Variants of a minibinder against a bacterial Crp/Fnr family transcriptional regulator

Target sequence: MGSTATNSSSDSHQPLSVPDILDTLQRGELWMINARRKNGLILRKPYHVDFAGPGAIIGGLFDKEVVDIIPVGSLSLLRPGQSSERQKAYLIRRQWVKLLKQITDKPIPEQRAQVILNQFENWFDLETAAQLSDETFALLIGVLPQTVRRVRNRVNRSEI

Starting binder sequence: MTLEEFYKYLKENGFDEINFAPQEDGTLIIFALRDNPYEAIEARYDPKTGELVILDIIKFPILN

A model of the two together, with the target as the first chain:
């Protein structure tokens, strides 16, 4: 039994940390967001922010510019297997991009904030959406954090 | 169902984008998408049997 250190014989696969996931994306590796879970990933890039929801592809040429990531919910990532799985995940990612664009195209910042907050509550749950900061939502939709804060305070209190 | 019935359904329901992925086993994976409301349908067609099977239907939330 010469090898003691358990070190080289350890075969357990630990969940990847956020920094580890970011590193794989920067190397151009591909993942799929698990379609069976209410989870997602916010991907910050030098000049914009993307969101990838359940079933979406991440990585590769799609996300080569990513500089930071923020998980939404309990992030669960899978490796794409067949080429048809990659094609499906790519098409799903495109739909998430179109959905976010519909929100960011709204000209009134408070309207953008209202819509994204409502949509994240619907896509996930109230607790998951509440855990994301005003700054995170602001980055996602191109508004000031205080715009998100004002809308969040109105919705949560249900008062004028 | 048949491929013709599926194609008719897609056109009648506004699925304007249809993508095909031929498989090594000779079947065809079909992805059909529409924008309003967002919906994607994944189907497998086997030309040897003429059978088409819906594999998945993906719906996106409606913006309010």
């Amino acid at each position: 039994m010469g090898s003691t250190a358990t070190n080289s014989s350890s075969d357990s696969h630990q969940p990847l940390s956020v920094p580890d996931i970011l590193d794989t994306l920067q190397r151009g590796e591909l993942w799929m967001i698990n379609a069976r879970r209410k989870n997602g990933l916010i991907l910050r890039k030098p000049y914009h922010v993307d969101f990838a929801g359940p079933g979406a592809i991440i990585g590769g040429l799609f996300d080569k510019e990513v500089v930071d990531i923020i998980p939404v919910g309990s992030l669960s990532l899978l490796r794409p297997g067949q080429s048809s799985e990659r094609q499906k995940a790519y098409l799903i990612r495109r739909q998430w991009v179109k959905l976010l664009k519909q929100i960011t195209d709204k000209p009134i910042p408070e309207q953008r904030a209202q819509v994204i907050l409502n949509q994240f509550e619907n896509w996930f749950d109230l607790e998951t959406a509440a855990q994301l900061s005003d700054e995170t939502f602001a980055l996602l939709i191109g508004v000031l954090p205080q715009t998100v804060r004002r809308v969040r305070n109105r919705v949560n209190r249900s008062e004028i | 169902m048949t491929l013709e019935e599926f194609y008719k359904y897609l056109k009648e329901n506004g699925f304007d984008e249809i993508n095909f992925a031929p498989q090594e086993d000779g079947t065809l994976i079909i992805f059909a998408l529409r924008d309003n409301p967002y919906e994607a349908i994944e189907a497998r067609y086997d030309p040897k049997t003429g059978e088409l099977v819906i594999l998945d239907i993906i719906k996106f939330p409606i913006l309010n």

All structures and binding effects described here are computed predictions that would need testing by experiment.

1. The binder change I62->L leaves predicted binding about the same. Either side chain at this loop position only grazes target Q119, so there appears to be little to gain or lose. The starting design remains the current lead.

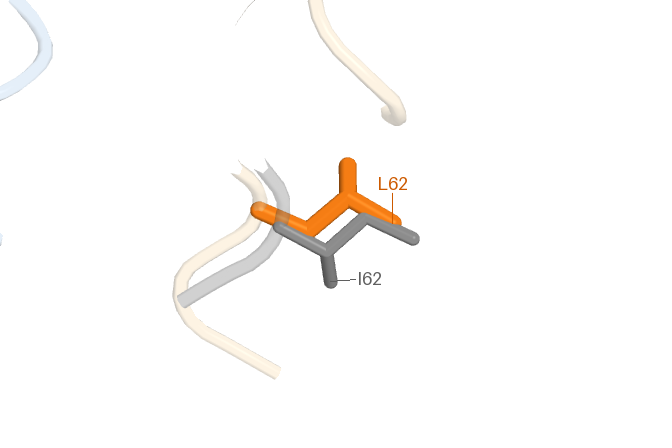
I62->L is shown with the old side chain gray and the new one orange; target residues, blue in close-ups, are too distant to be drawn here. Throughout, dashed lines are the polar contacts of just the one model drawn; the text goes by what most predictions agree on, which may be fewer bonds.

2. E42->W, in strand 3, is expected to hurt. The glutamate lies against target K88 and forms a salt bridge with it. Tryptophan cannot supply that charge pairing, a plausible cost, although its own placement is uncertain.

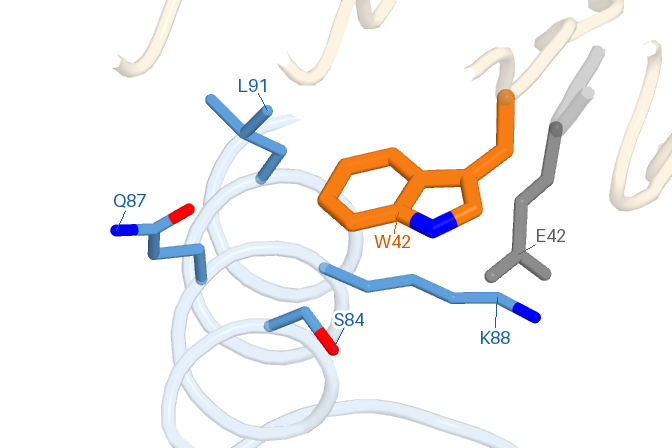
E42->W is shown with target S84, Q87, K88 and L91.

3. With the loop changes Y38->I and L63->I, predicted binding is much stronger. I38 gives up tyrosine's hydrogen bond to target Q102 but still rests on Q95, K98, L99 and Q102. I63 keeps target L99, Q102, I103 and Q119 and adds V115. Elsewhere, binder E17 gains a salt bridge to target K98, and binder R34 and D35 gain backbone hydrogen bonds to target Q95 and Q102, respectively. The isoleucines may seat the loops better on this helical surface, but neither can be credited alone. This mutant becomes the current lead.

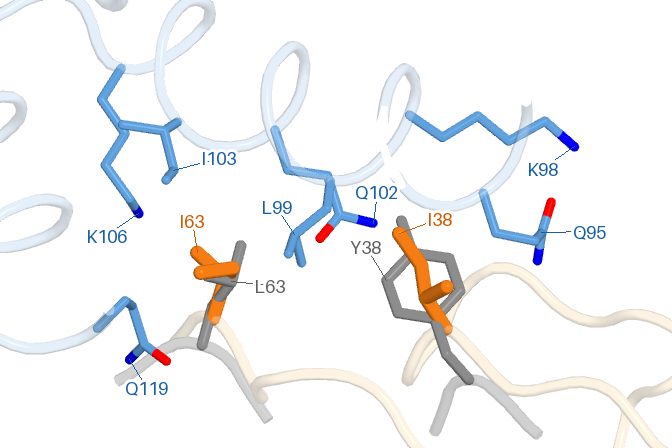
Y38->I and L63->I are shown with target Q95, K98, L99, Q102, I103 and Q119.

4. The loop changes D35->L and N64->E are expected to hurt greatly. L35 touches target Q95, K98 and L99 but lacks the aspartate's salt bridge to K98 and backbone hydrogen bond to Q102. E64 loses a backbone hydrogen bond to target K106, and the binder shifts. The new nonpolar contacts seem a poor exchange for these polar links.

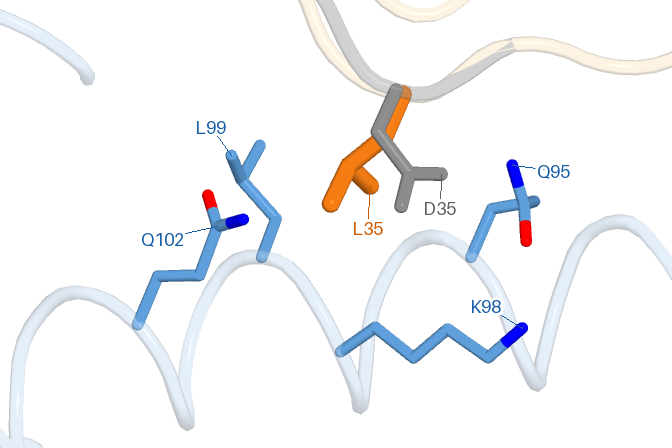
D35->L is shown with target Q95, K98, L99 and Q102, with the old binder overlaid on the new pose.

5. Predicted binding is weaker with F20->E, in strand 1. The backbone hydrogen bond to target Q87 disappears, and the glutamate finds no lasting partner. Binder E17 also loses its salt bridge to target K98, suggesting an effect beyond the changed site.

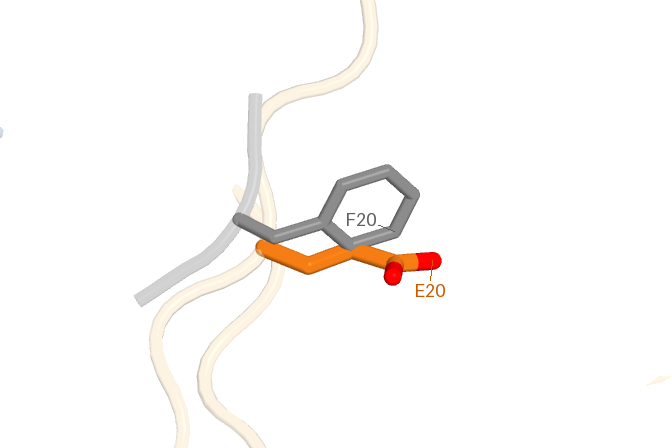
F20->E is shown, with no target residue near enough to draw.

6. Combining F20->E with I38->L makes predicted binding much weaker. The binder adopts a different pose, in which E20 lies against target L61 and hydrogen bonds to it, backbone to backbone. L38 meets target L91 instead of the patch from Q95 to Q102. This rearrangement obscures how leucine alone would fit.

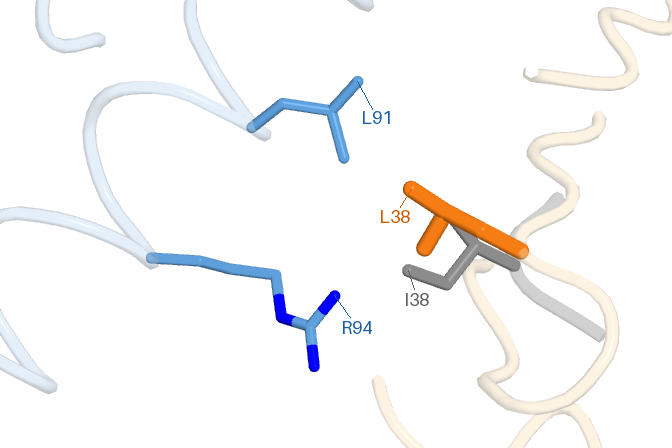
I38->L is shown with target L91 and R94, with the old binder overlaid on the new pose.

7. L33->F, in strand 2, is expected to hurt considerably. Both side chains contact target L91 and Q95, but the neighboring binder residue R34 loses its backbone hydrogen bond to Q95. The bulkier ring may hold the strand away from the helix.

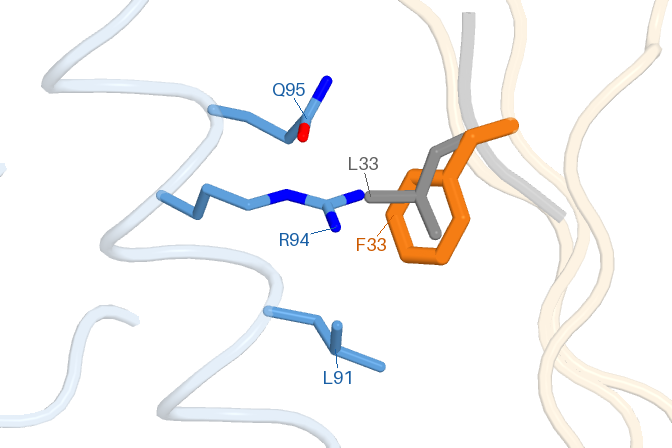
L33->F is shown with target L91, R94 and Q95.

8. The strand 1 mutant E17->S has much weaker predicted binding. Glutamate forms salt bridges with target R94 and K98, whereas serine offers only a hydrogen bond to R94. This basic patch appears to need the reach and negative charge that serine lacks.

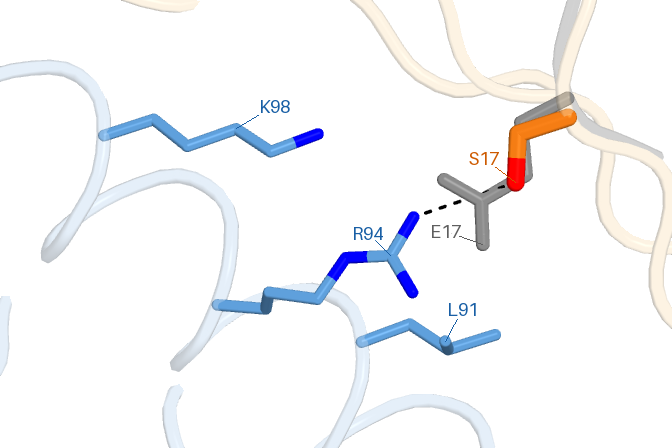
E17->S is shown with target L91, R94 and K98.

9. For L33->D, predicted binding is far weaker. Aspartate keeps target L91, leaves Q95 and forms a salt bridge with K98. Meanwhile, binder E17 loses its bridges to target R94 and K98, and binder N19 loses contact with target L91. A charge at this packing site probably disrupts more than it adds.

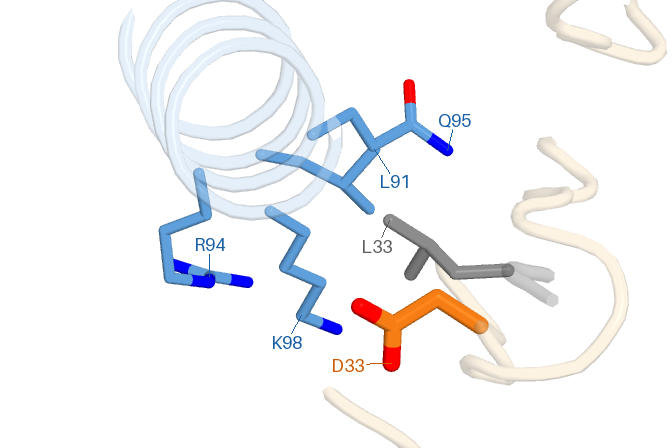
L33->D is shown with target L91, R94, Q95 and K98.

10. Together, L33->M and I38->V are expected to hurt substantially. Methionine preserves the contacts with target L91 and Q95, while the shorter valine keeps target Q95 and L99 but no longer reaches K98 or Q102. Reduced coverage, methionine's flexibility or both could be responsible.

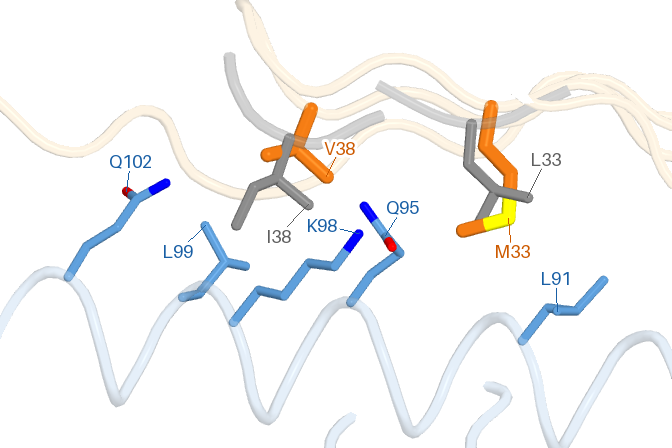
L33->M and I38->V are shown with target L91, Q95, K98, L99 and Q102.

11. F20->L makes little difference to predicted binding, and the current lead stands. Leucine only brushes target Q87, without the earlier backbone hydrogen bond. Since glutamate also loses that bond and fares worse, nonpolar character may matter more here than the bond itself.

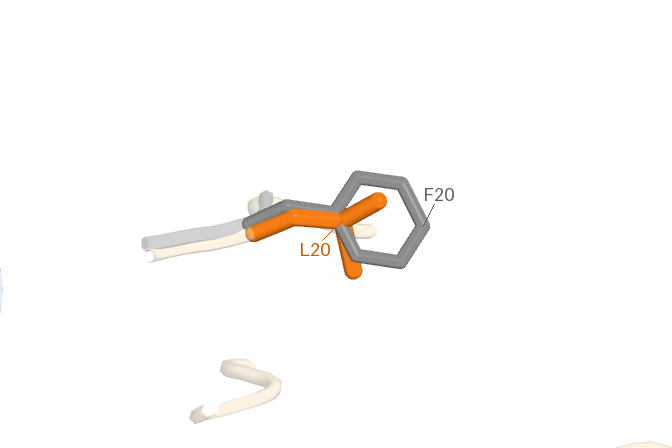
F20->L is shown, with no target residue near enough to draw.

12. A40->L, in strand 3, is expected to help. Alanine makes no consistent contact, whereas leucine reaches target L91. Covering this nonpolar side chain apparently outweighs losses elsewhere, including the salt bridge from binder E17 to target K98 and the backbone hydrogen bond from binder N64 to target K106. The change is carried forward.

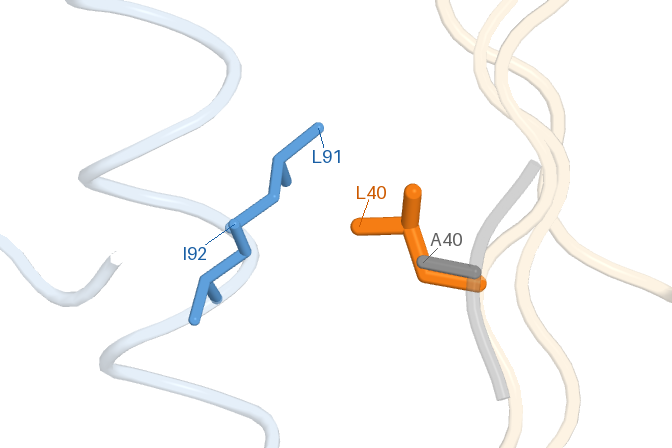
A40->L is shown with target L91 and I92.

13. Predicted binding is stronger with E39->G in strand 3 and N64->E at the C terminus. G39 retains the backbone hydrogen bond to target Q95. E64 loses the one that N64 makes to target N118 in the current lead, and only skims K106. Binder L40 now also reaches target I92, which may contribute, but the contacts do not clearly explain the gain. Both changes join the current lead.

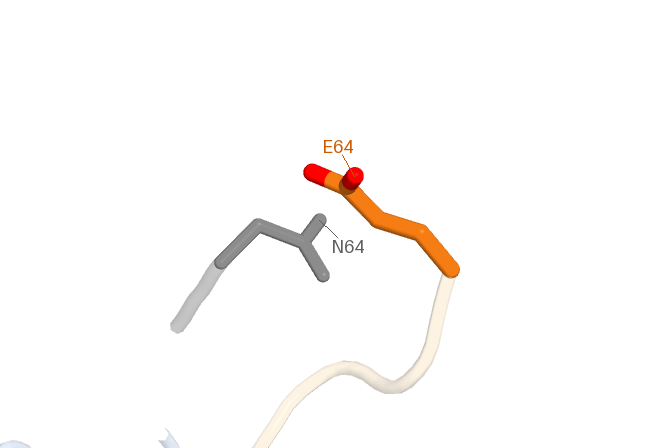
N64->E is shown with the old binder overlaid on the new pose and no target residue near enough to draw.

14. The mutant carrying I38->D and I63->L has far weaker predicted binding. Aspartate hardly reaches target Q95, where isoleucine covers Q95, K98 and L99, and L63 loses target V115. The backbone hydrogen bonds from binder R34 and G39 to target Q95 also vanish. Both loops seem to fit less closely, though their shares of the loss are unknown.

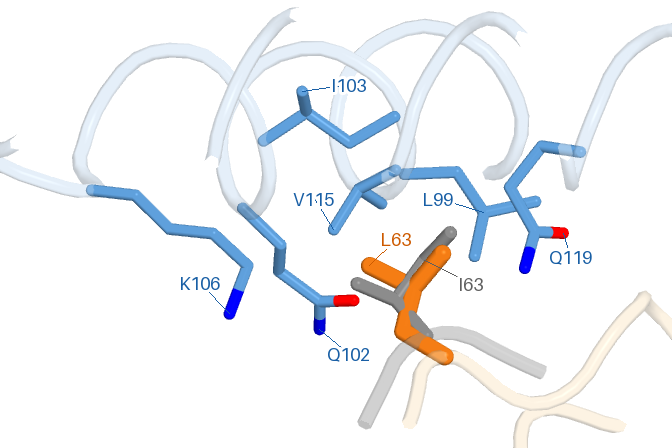
I63->L is shown with target L99, Q102, I103, V115 and Q119.

15. A21->G in strand 1, paired with L33->Q, is expected to hurt badly. Glycine removes alanine's contact with target S84. Glutamine still meets target L91 and Q95, but binder N19 loses the former and binder R34 its backbone hydrogen bond to the latter. A more flexible strand and a polar group beside target L91 could each contribute.

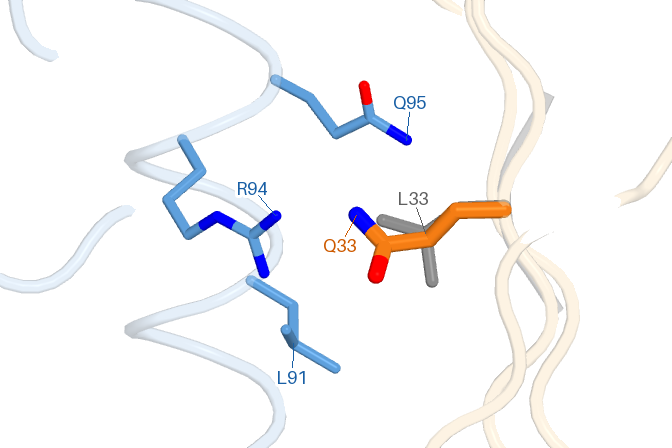
L33->Q is shown with target L91, R94 and Q95.

16. With the loop changes F60->E and P61->W, predicted binding is much weaker. Glutamate abandons the phenylalanine's site on target I92, Q95 and W96. Tryptophan takes over that site but gives up proline's contacts with target L99 and W123. Refilling one hydrophobic patch seemingly comes at the expense of the next.

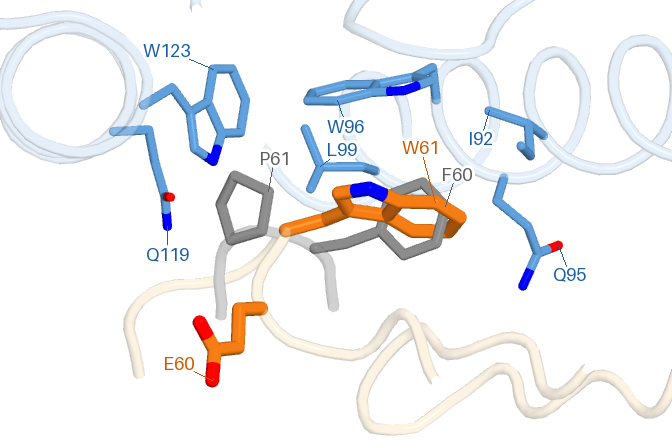
F60->E and P61->W are shown with target I92, Q95, W96, L99 and W123.

17. L40->F with F60->Q is expected to hurt greatly. F40 adds target K88 and Q95 to leucine's contacts, but Q60 has no stable hold on the target, and binder P61 loses target W96. Wider contact from strand 3 apparently cannot replace the loop's aromatic ring, although F40 may carry its own cost.

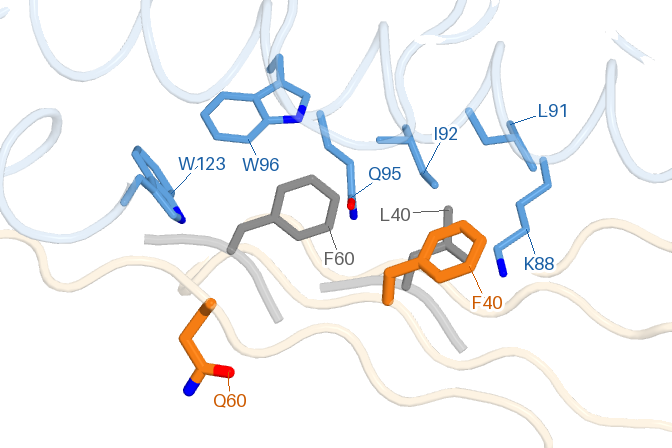
L40->F and F60->Q are shown with target K88, L91, I92, Q95 and W96.

18. Predicted binding is far weaker for E17->K plus F60->T. Lysine removes the salt bridge to target R94 and puts a positive charge near target K98, while threonine loses phenylalanine's contacts with target I92, Q95 and W96. Repulsion and lost hydrophobic burial are both plausible causes.

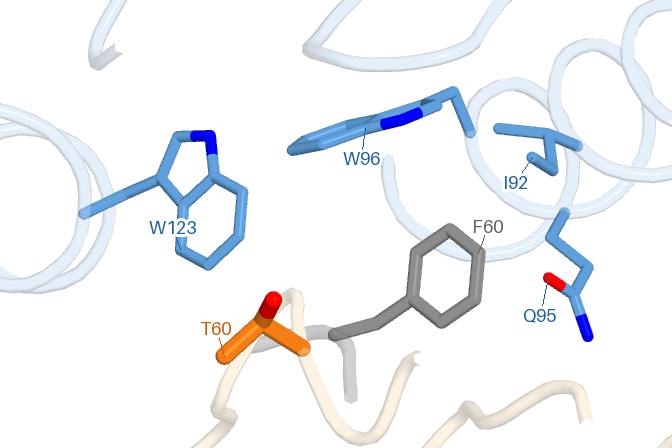
F60->T is shown with target I92, Q95, W96 and W123.

The best design overall is mutant 13, which carries Y38->I, E39->G, A40->L, L63->I and N64->E. Its predicted binding is much stronger than that of the starting design, and its interface is modelled with confidence.

Final binder sequence: MTLEEFYKYLKENGFDEINFAPQEDGTLIIFALRDNPIGLIEARYDPKTGELVILDIIKFPIIE

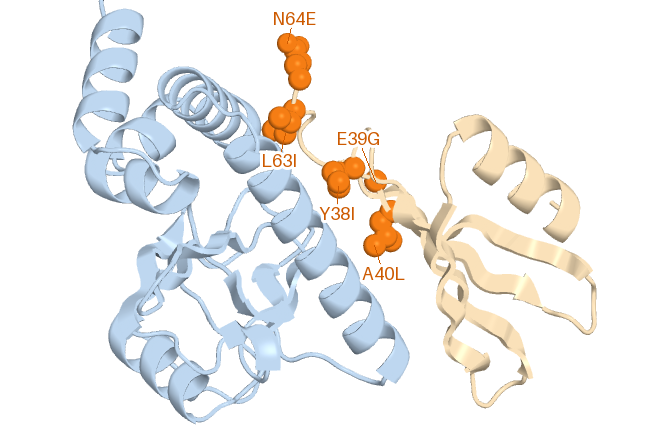
The final complex is shown with the target pale blue, the binder pale orange and the side chains that differ from the start as orange spheres.

The predictions favor a binder that covers the target's helical surface at L91, I92, W96, L99 and I103 with closely fitting nonpolar side chains. On the binder, these are leucines at 33 and 40, isoleucines at 38 and 63, phenylalanine at 60 and proline at 61, though only 33 and 40 are tested singly. Around them, the predictions favor acidic binder residues facing basic target residues: E17 at R94, D35 at K98 and E42 at K88. Backbone hydrogen bonds to target Q95 accompany the better designs, and binder position 20 accepts phenylalanine or leucine. The predictions disfavor removing those acids, placing a ring or negative charge at binder position 33 or introducing glutamate at 20, as well as combinations that shorten 38 or make 60 polar.